The target was the killer toxin Kp4 domain-containing protein from Trichoderma.

Target sequence: MRSSSFIAVAAAAAQGVAGLGINCHGDVYCGTVYLNGGTLSDFENIFNKLDDKRKYQNGEDVGCVQHLVGHLTGNFMATICAYIQNAKDDTTGATLKSVYKELQQYGCAVCGSVPLLYAKGDDDVNHGELTINIVDDLPENCKINEPCSAS

Starting minibinder sequence: NLIFAFMTDDEIDAVVQKTVDKAEDFLKSQGQTGYEDSLRKFKKDERKMSMDTKKKLREKLAQ

Structure prediction before any mutation:
């Protein structure tokens, strides 16, 4: 799940927060996406389409959306993906749907992370997390607005 | 927007700073801290993008 060089810097910040529960931390460009109308709820159709029984491993991309971000007279496409971090064991589409709902209910505007084991009372993101954040490039196994193919 | 071709550097800097301020407000609203370096880089990138866009528009108008 190597993000941009920009996200690689942000990844060091995320790795430095041991024991963090549900959180809305992310790239500065999450704010730019928000100002242009993008929200966490943009992932609803992706998560609704996940196969409950499909297994996901650490580092796997779940799905991506894109938002055109305007700067004065220029535009660029910001890519936001949902992906798995710090997981020691495979997780399932059903679990991902459940924790995505928890992330929404927590109230994050665009980006954030939620423990994969949250329903079992483990709120430590270092024991596995679903992360929604800016990425440099759309992964080759992903089409926007659809679940990513198995990698 | 062609209006940007005629903005002064100072006017562009003011718009860039406004965008940076809004991005900072967002980060604070999400409970983030420690973003000063990332925000400084964001400002530099936004300024560069804005100046490049102005240059591109002025070149098009000169044709």
């Amino acid at each position: 799940m190597r993000s941009s060089s920009f996200i690689a810097v942000a990844a060091a910040a995320a790795q430095g927060v041991a024991g963090l529960g549900i959180n809305c931390h992310g790239d500065v460009y999450c704010g730019t996406v928000y100002l242009n109308g993008g929200t966490l709820s943009d992932f609803e159709n992706i998560f609704n389409k996940l196969d409950d029984k499909r297994k996901y491993q650490n580092g796997e991309d779940v799905g991506c959306v894109q938002h055109l971000v305007g700067h004065l007279t220029g535009n660029f496409m910001a890519t936001i993906c949902a992906y798995i971090q710090n997981a020691k064991d495979d997780t399932t589409g059903a679990t991902l749907k459940s924790v995505y709902k928890e992330l929404q209910q927590y109230g994050c505007a665009v980006c954030g992370s939620v423990p994969l084991l949250y329903a079992k009372g483990d709120d430590d993101v270092n024991h596995g997390e679903l992360t929604i954040n800016i990425v440099d490039d759309l992964p080759e196994n992903c089409k926007i607005n659809e679940p990513c193919s198995a990698s | 927007n062609l209006i940007f071709a005629f903005m002064t550097d100072d006017e562009i800097d003011a718009v860039v700073q406004k965008t940076v301020d809004k991005a900072e407000d967002f980060l604070k609203s999400q409970g983030q801290t420690g973003y000063e370096d990332s925000l400084r880089k964001f400002k530099k990138d936004e300024r560069k993008m804005s100046m490049d866009t102005k240059k591109k528009l002025r070149e098009k108008l000169a044709q």

Every structure and binding outcome described here was computed rather than measured.

The first design carried Phe4Tyr, and the thing to know about this edit is that it left the predicted interaction about the same. Both rings, in the binder's first helix, lay against target Leu72 and Thr73, so the added hydroxyl apparently offered little. The starting sequence remained the working design.

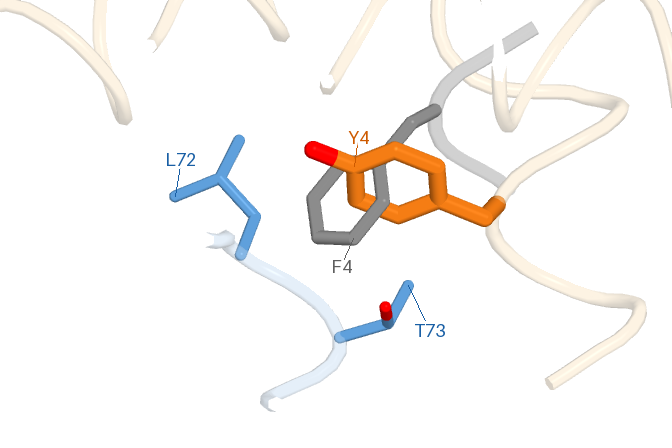
Phe4Tyr beside target Leu72 and Thr73, with the old side chain in gray, the new one in orange and target residues in blue. In every panel, a dashed line is a polar contact in that particular model; some don't hold up in repeat predictions, and the text doesn't count them.

The Phe42Gln variant's predicted grip on the target was looser than before. In the binder's third helix, Phe42 had rested against target Val28 and Tyr29, whereas the glutamine variant could not be placed reliably. A flexible polar amide was probably a poor substitute for a ring on this hydrophobic patch. Phe42 stayed.

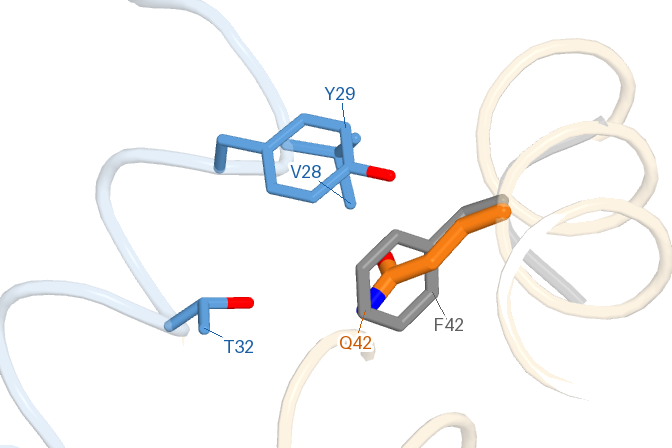
Phe42Gln laid onto the earlier design's pose, with target Val28, Tyr29 and Thr32.

Gln30His/Lys41Phe made for a weaker predicted binder. Gln30, in the binder's second helix, had touched target Cys24 and hydrogen-bonded to the backbone of target Ala109, while Lys41 in the third helix had no consistent partner. The variant had no dependable pose, and the loss could not be assigned to either edit alone. Both were dropped.

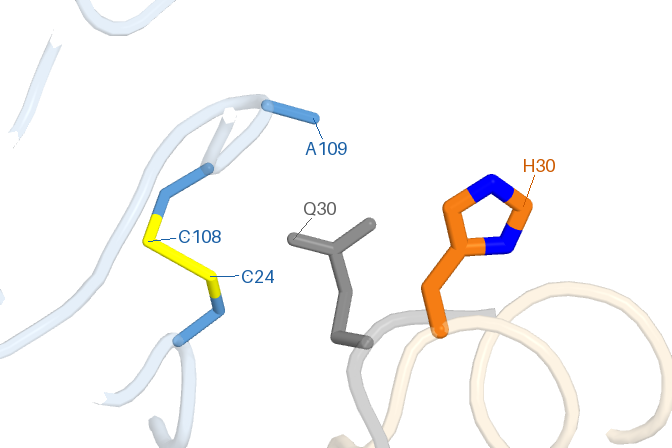
Gln30His superimposed on the earlier design's pose, near target Cys24, Cys108 and Ala109.

For Ser50Tyr, the computed consequence for complex formation was a gain. The small third-helix serine had touched target Leu72; tyrosine lay against target Thr73 instead, and binder Val15 lost its contact with Leu72. The larger side chain may have covered this target loop more fully. Tyr50 entered the working design.

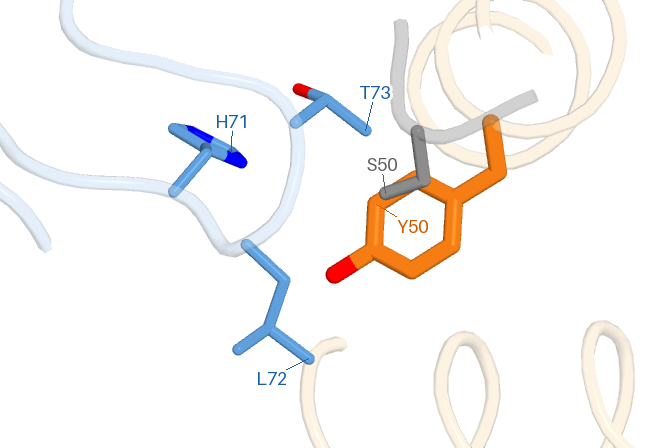
Ser50Tyr with target His71, Leu72 and Thr73.

The main point about Phe4Leu/Asp45Tyr is that it greatly strengthened the predicted interaction. Binder Leu4 kept the contact with target Thr73 but gave up Leu72. In the third helix, where Asp45 had lacked a steady partner, tyrosine met target Ile7 and Tyr29, plausibly better company for a ring than for a charge. Binder Tyr50 also gained target His71 and Leu72, while binder Leu27 lost target Val28. Neither edit was tested alone, and both were carried forward.

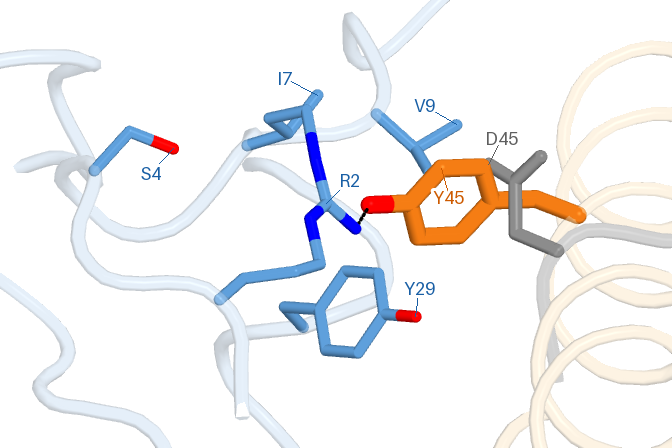
Asp45Tyr with target Arg2, Ser4, Ile7, Val9 and Tyr29.

With Phe26Leu/Thr33Asn, the modelled grip was far looser than before. Phe26, in the binder's second helix, had nestled among target Cys30, Gly31, Tyr34 and Ala109, while binder loop residue Thr33 only grazed target Ala13 and His25. No reliable pose emerged for the variant. Losing the broad ring seemed the likelier cause, though the pairing left that unproven. Neither edit was kept.

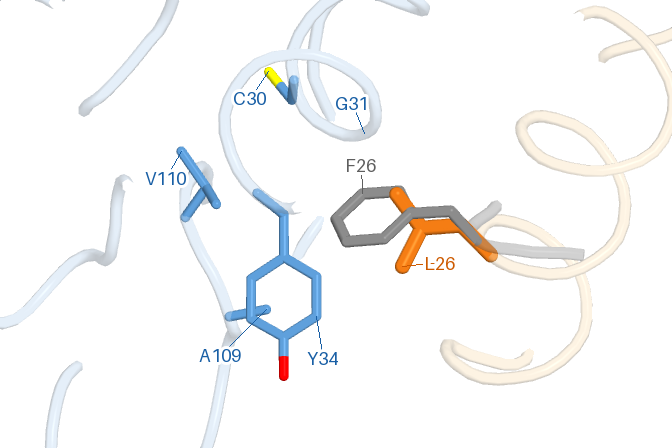
Phe26Leu laid onto the earlier design's pose, among target Cys30, Gly31, Tyr34, Ala109 and Val110.

Gly34Asp yielded a binder predicted to be about equally good. The loop glycine had brushed target Ala13, and aspartate found no lasting partner. Binder Tyr45 picked up contact with target Ser3, including a hydrogen bond to its backbone, without evident benefit. The working design kept Gly34.

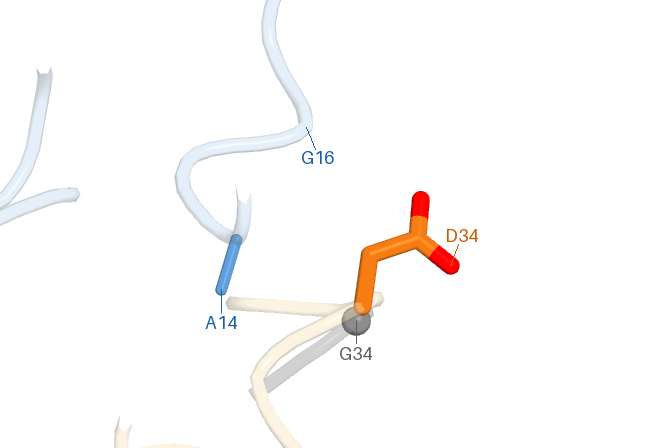
Gly34Asp with target Ala14 and Gly16.

Tyr45Pro brought a large loss in predicted complex formation. The binder's tyrosine had leaned on target Ile7 and Tyr29; with proline, the complex had no well-defined arrangement. Proline removes the aromatic surface and also lacks the backbone hydrogen that a helix needs, so the damage may have extended to the third helix itself. Tyr45 was retained.

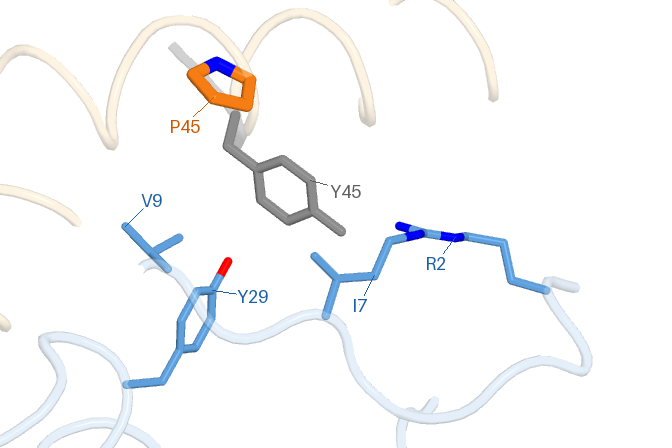
Tyr45Pro overlaid on the earlier design's pose, with target Arg2, Ile7, Val9 and Tyr29.

What matters about Ala23Val is that it strengthened the modelled interaction. Alanine in the binder's second helix had scarcely reached target Val28, whereas valine sat against both Val28 and Gly31, probably filling spare room beside the target helix. The pose shifted too: binder Asn1, Phe26 and Phe42 gained target Leu72, Val110 and Thr32, respectively, while target Tyr29 lost its packing with binder Tyr45 and its hydrogen bond with binder Glu46. Val23 joined the working design.

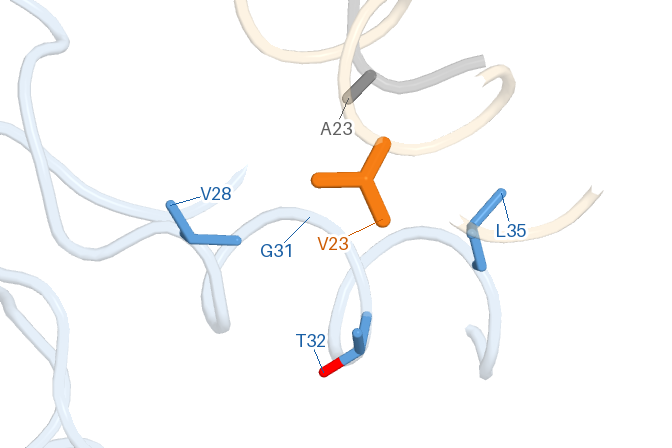
Ala23Val with target Val28, Gly31, Thr32 and Leu35.

The Lys22Ile design's computed hold on the target was looser than the working design's. Both side chains reached target Leu35 from the second helix, but neighboring binder Val23 lost contact with target Gly31. Lysine's flexible carbon chain may already have suited Leu35, with the branched isoleucine disturbing the fit nearby. Lys22 stayed.

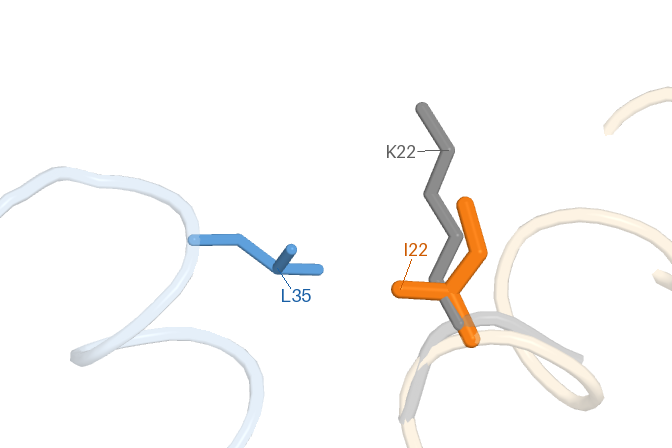
Lys22Ile beside target Leu35.

Leu39Phe/Glu46His left the design a weaker binder in the prediction. In the third helix, Phe39 settled against target Val28, which leucine had only skimmed. His46, however, lacked glutamate's hydrogen bond to target His71 and merely brushed target Tyr29, Thr32 and Val69. Binder Met49 and Tyr50 also lost His71, with Met49 moving to target Thr73 and Phe76. Loosening around His71 may have outweighed the new packing, though the edits were not separated. Both were set aside.

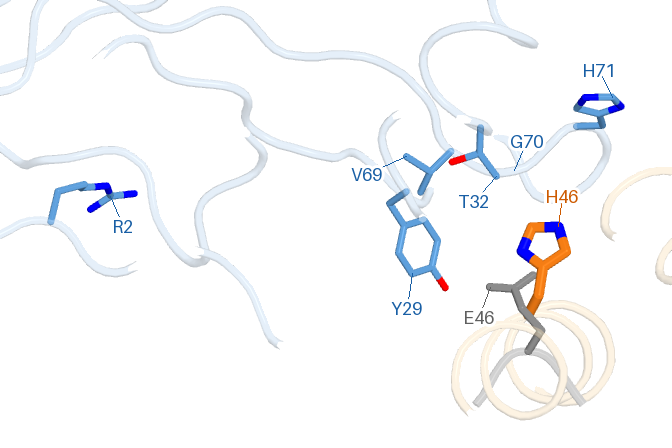
Glu46His with target residues including Tyr29, Thr32, Val69 and His71.

The predicted consequence of Ser38Phe for complex formation was a large loss. The third-helix serine had lain just within reach of target Phe6 and Val28, and the variant could not be positioned with confidence. Although those neighbors were hydrophobic, there was perhaps too little room for a ring. The working design kept Ser38.

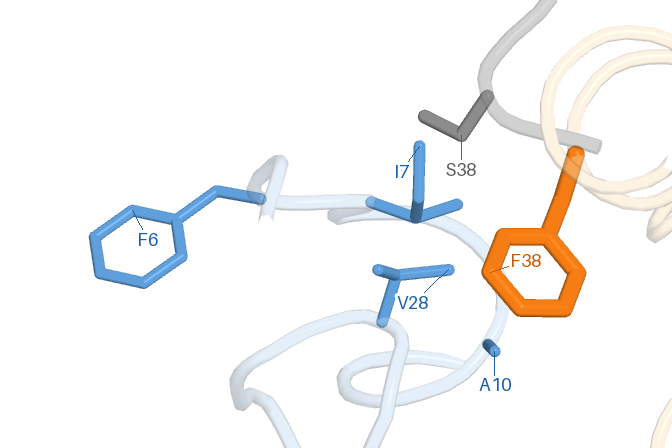
Ser38Phe laid onto the earlier design's pose, near target Phe6, Ile7, Ala10 and Val28.

The thing to know about Gln30Leu is that it greatly weakened the predicted interaction. Binder Gln30 had fitted against target Cys24 and Ala109 and hydrogen-bonded to the latter's backbone; the leucine variant had no trustworthy pose. Leucine is similar in size but its side chain cannot make that bond, suggesting that this site called for a well-placed polar group. The edit was discarded.

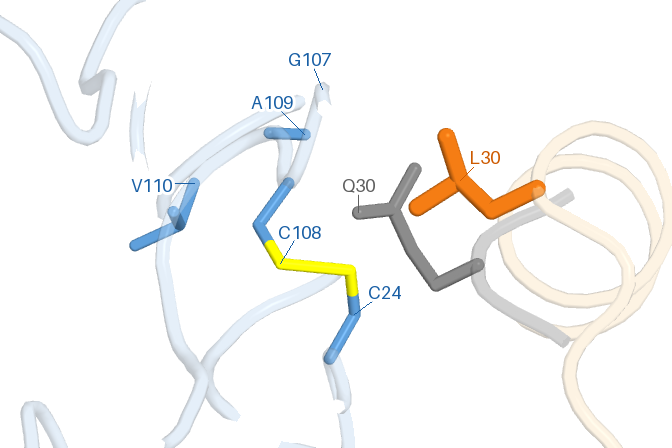
Gln30Leu superimposed on the earlier design's pose, with target Cys24 and Gly107 through Val110.

The Met49Arg variant's expected grip was neither clearly tighter nor looser than before. Methionine in the third helix had touched target His71, while arginine lay along target Thr73 and Phe76. One long, flexible side chain seemingly replaced another in an even trade of contacts. Met49 remained.

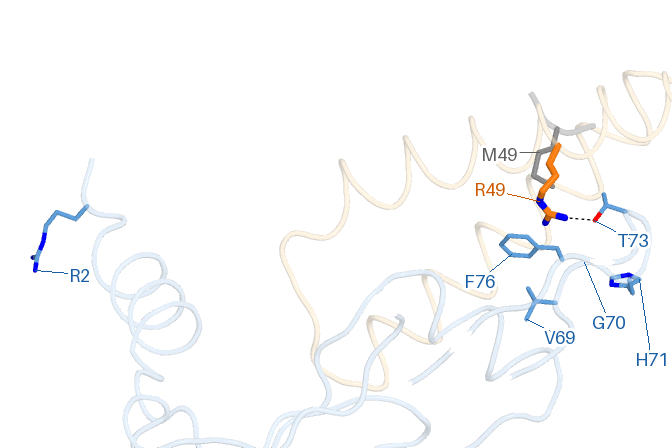
Met49Arg with target residues including His71, Thr73 and Phe76.

Gln30Tyr produced a weaker predicted binder. Tyrosine preserved glutamine's contacts with target Cys24 and Ala109, including the hydrogen bond. It also touched target Cys108, hydrogen-bonded to the backbone of target Gly107, and bonded through its own backbone to target His25. Across the interface, however, binder Glu46, Met49 and Tyr50 all lost target His71. Accommodating the larger side chain may have cost more there than it earned locally, and Gln30 stayed.

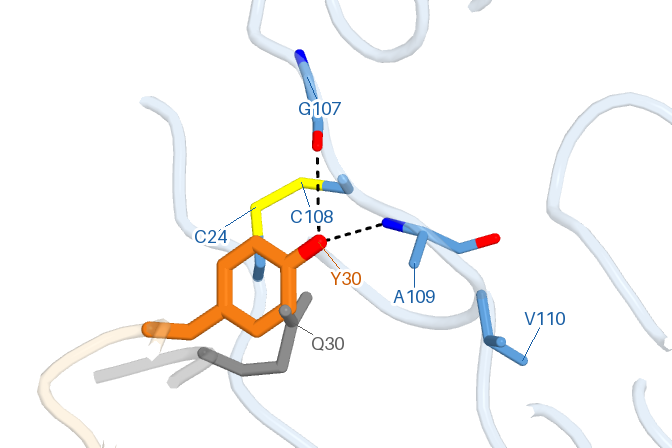
Gln30Tyr with target Cys24 and Gly107 through Val110.

Lys41Glu/Ala62Lys made no appreciable difference to computed complex formation. Neither third-helix position had been in steady contact with the target. Glu41 now touched target Phe6, a nonpolar partner unlikely to reward a charge, and Lys62 remained unengaged. The working design was unchanged.

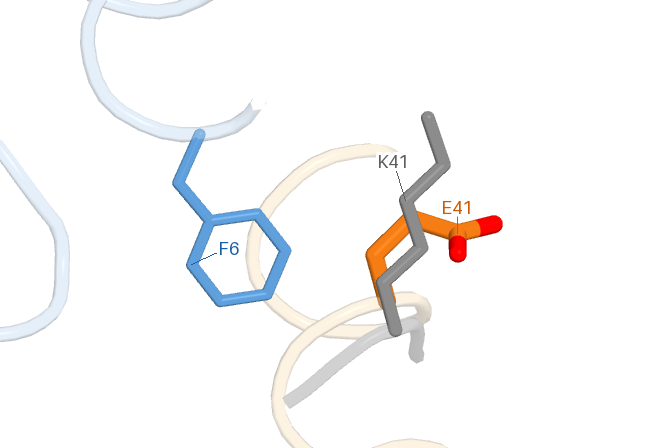
Lys41Glu beside target Phe6.

The point about Tyr45Trp/Tyr50Ile is that it left the predicted interaction much as it was. Binder Trp45 only grazed target Tyr29, as tyrosine had by this stage, and Ile50 covered the same target His71, Leu72 and Thr73 as Tyr50. Binder Glu46 regained a hydrogen bond to target Tyr29, while binder Asn1 and Leu4 lost target Leu72 and Thr73, respectively. These changes may have balanced out, and neither edit was adopted.

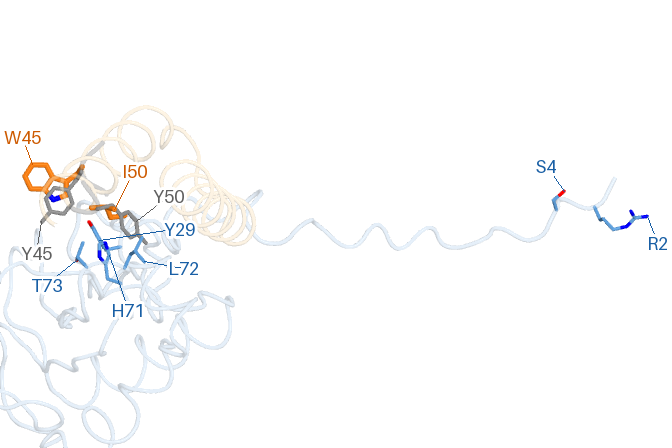
Tyr45Trp/Tyr50Ile with target residues including Tyr29, His71, Leu72 and Thr73.

The best design overall carried Phe4Leu/Ala23Val/Asp45Tyr/Ser50Tyr. It had a confidently modelled interface and was predicted to bind far better than the starting sequence.

Final sequence: NLILAFMTDDEIDAVVQKTVDKVEDFLKSQGQTGYEDSLRKFKKYERKMYMDTKKKLREKLAQ

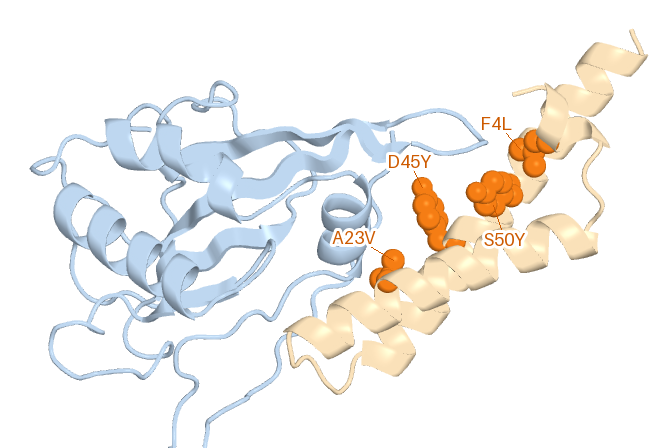
The whole final complex, with the target in pale blue, the binder in pale orange and side chains that differ from the start as orange spheres.

Against this target, the predictions favored hydrophobic cover of the helical stretch from target Val28 to Leu35. The binder supplied it through aromatic rings at Phe26 and Phe42, a compact branched side chain at Val23, and support from Leu27 and the flexible Lys22. Beside this patch, binder Gln30 and Gln32 hydrogen-bonded to the backbones of target Ala109 and Gly26, respectively, and position 30 did best with glutamine's slim polar side chain. At the target's His71 to Thr73 loop, the predictions favored keeping the hydrogen bond from binder Glu46 and placing something larger than serine at position 50, with binder Asn1, Leu4, Met7, Met49 and Thr53 adding contact. The best-placed designs also had an aromatic residue at binder position 45, although its benefit was never separated from that of Leu4.

The predictions disfavored glutamine at binder position 42, proline at 45, a bulky ring at 38, isoleucine at 22, and leucine or tyrosine at 30, along with the paired edits that removed Phe26, Gln30 or Glu46. Extra local contacts did not improve predicted binding when the binder's hold on target His71 was lost in exchange.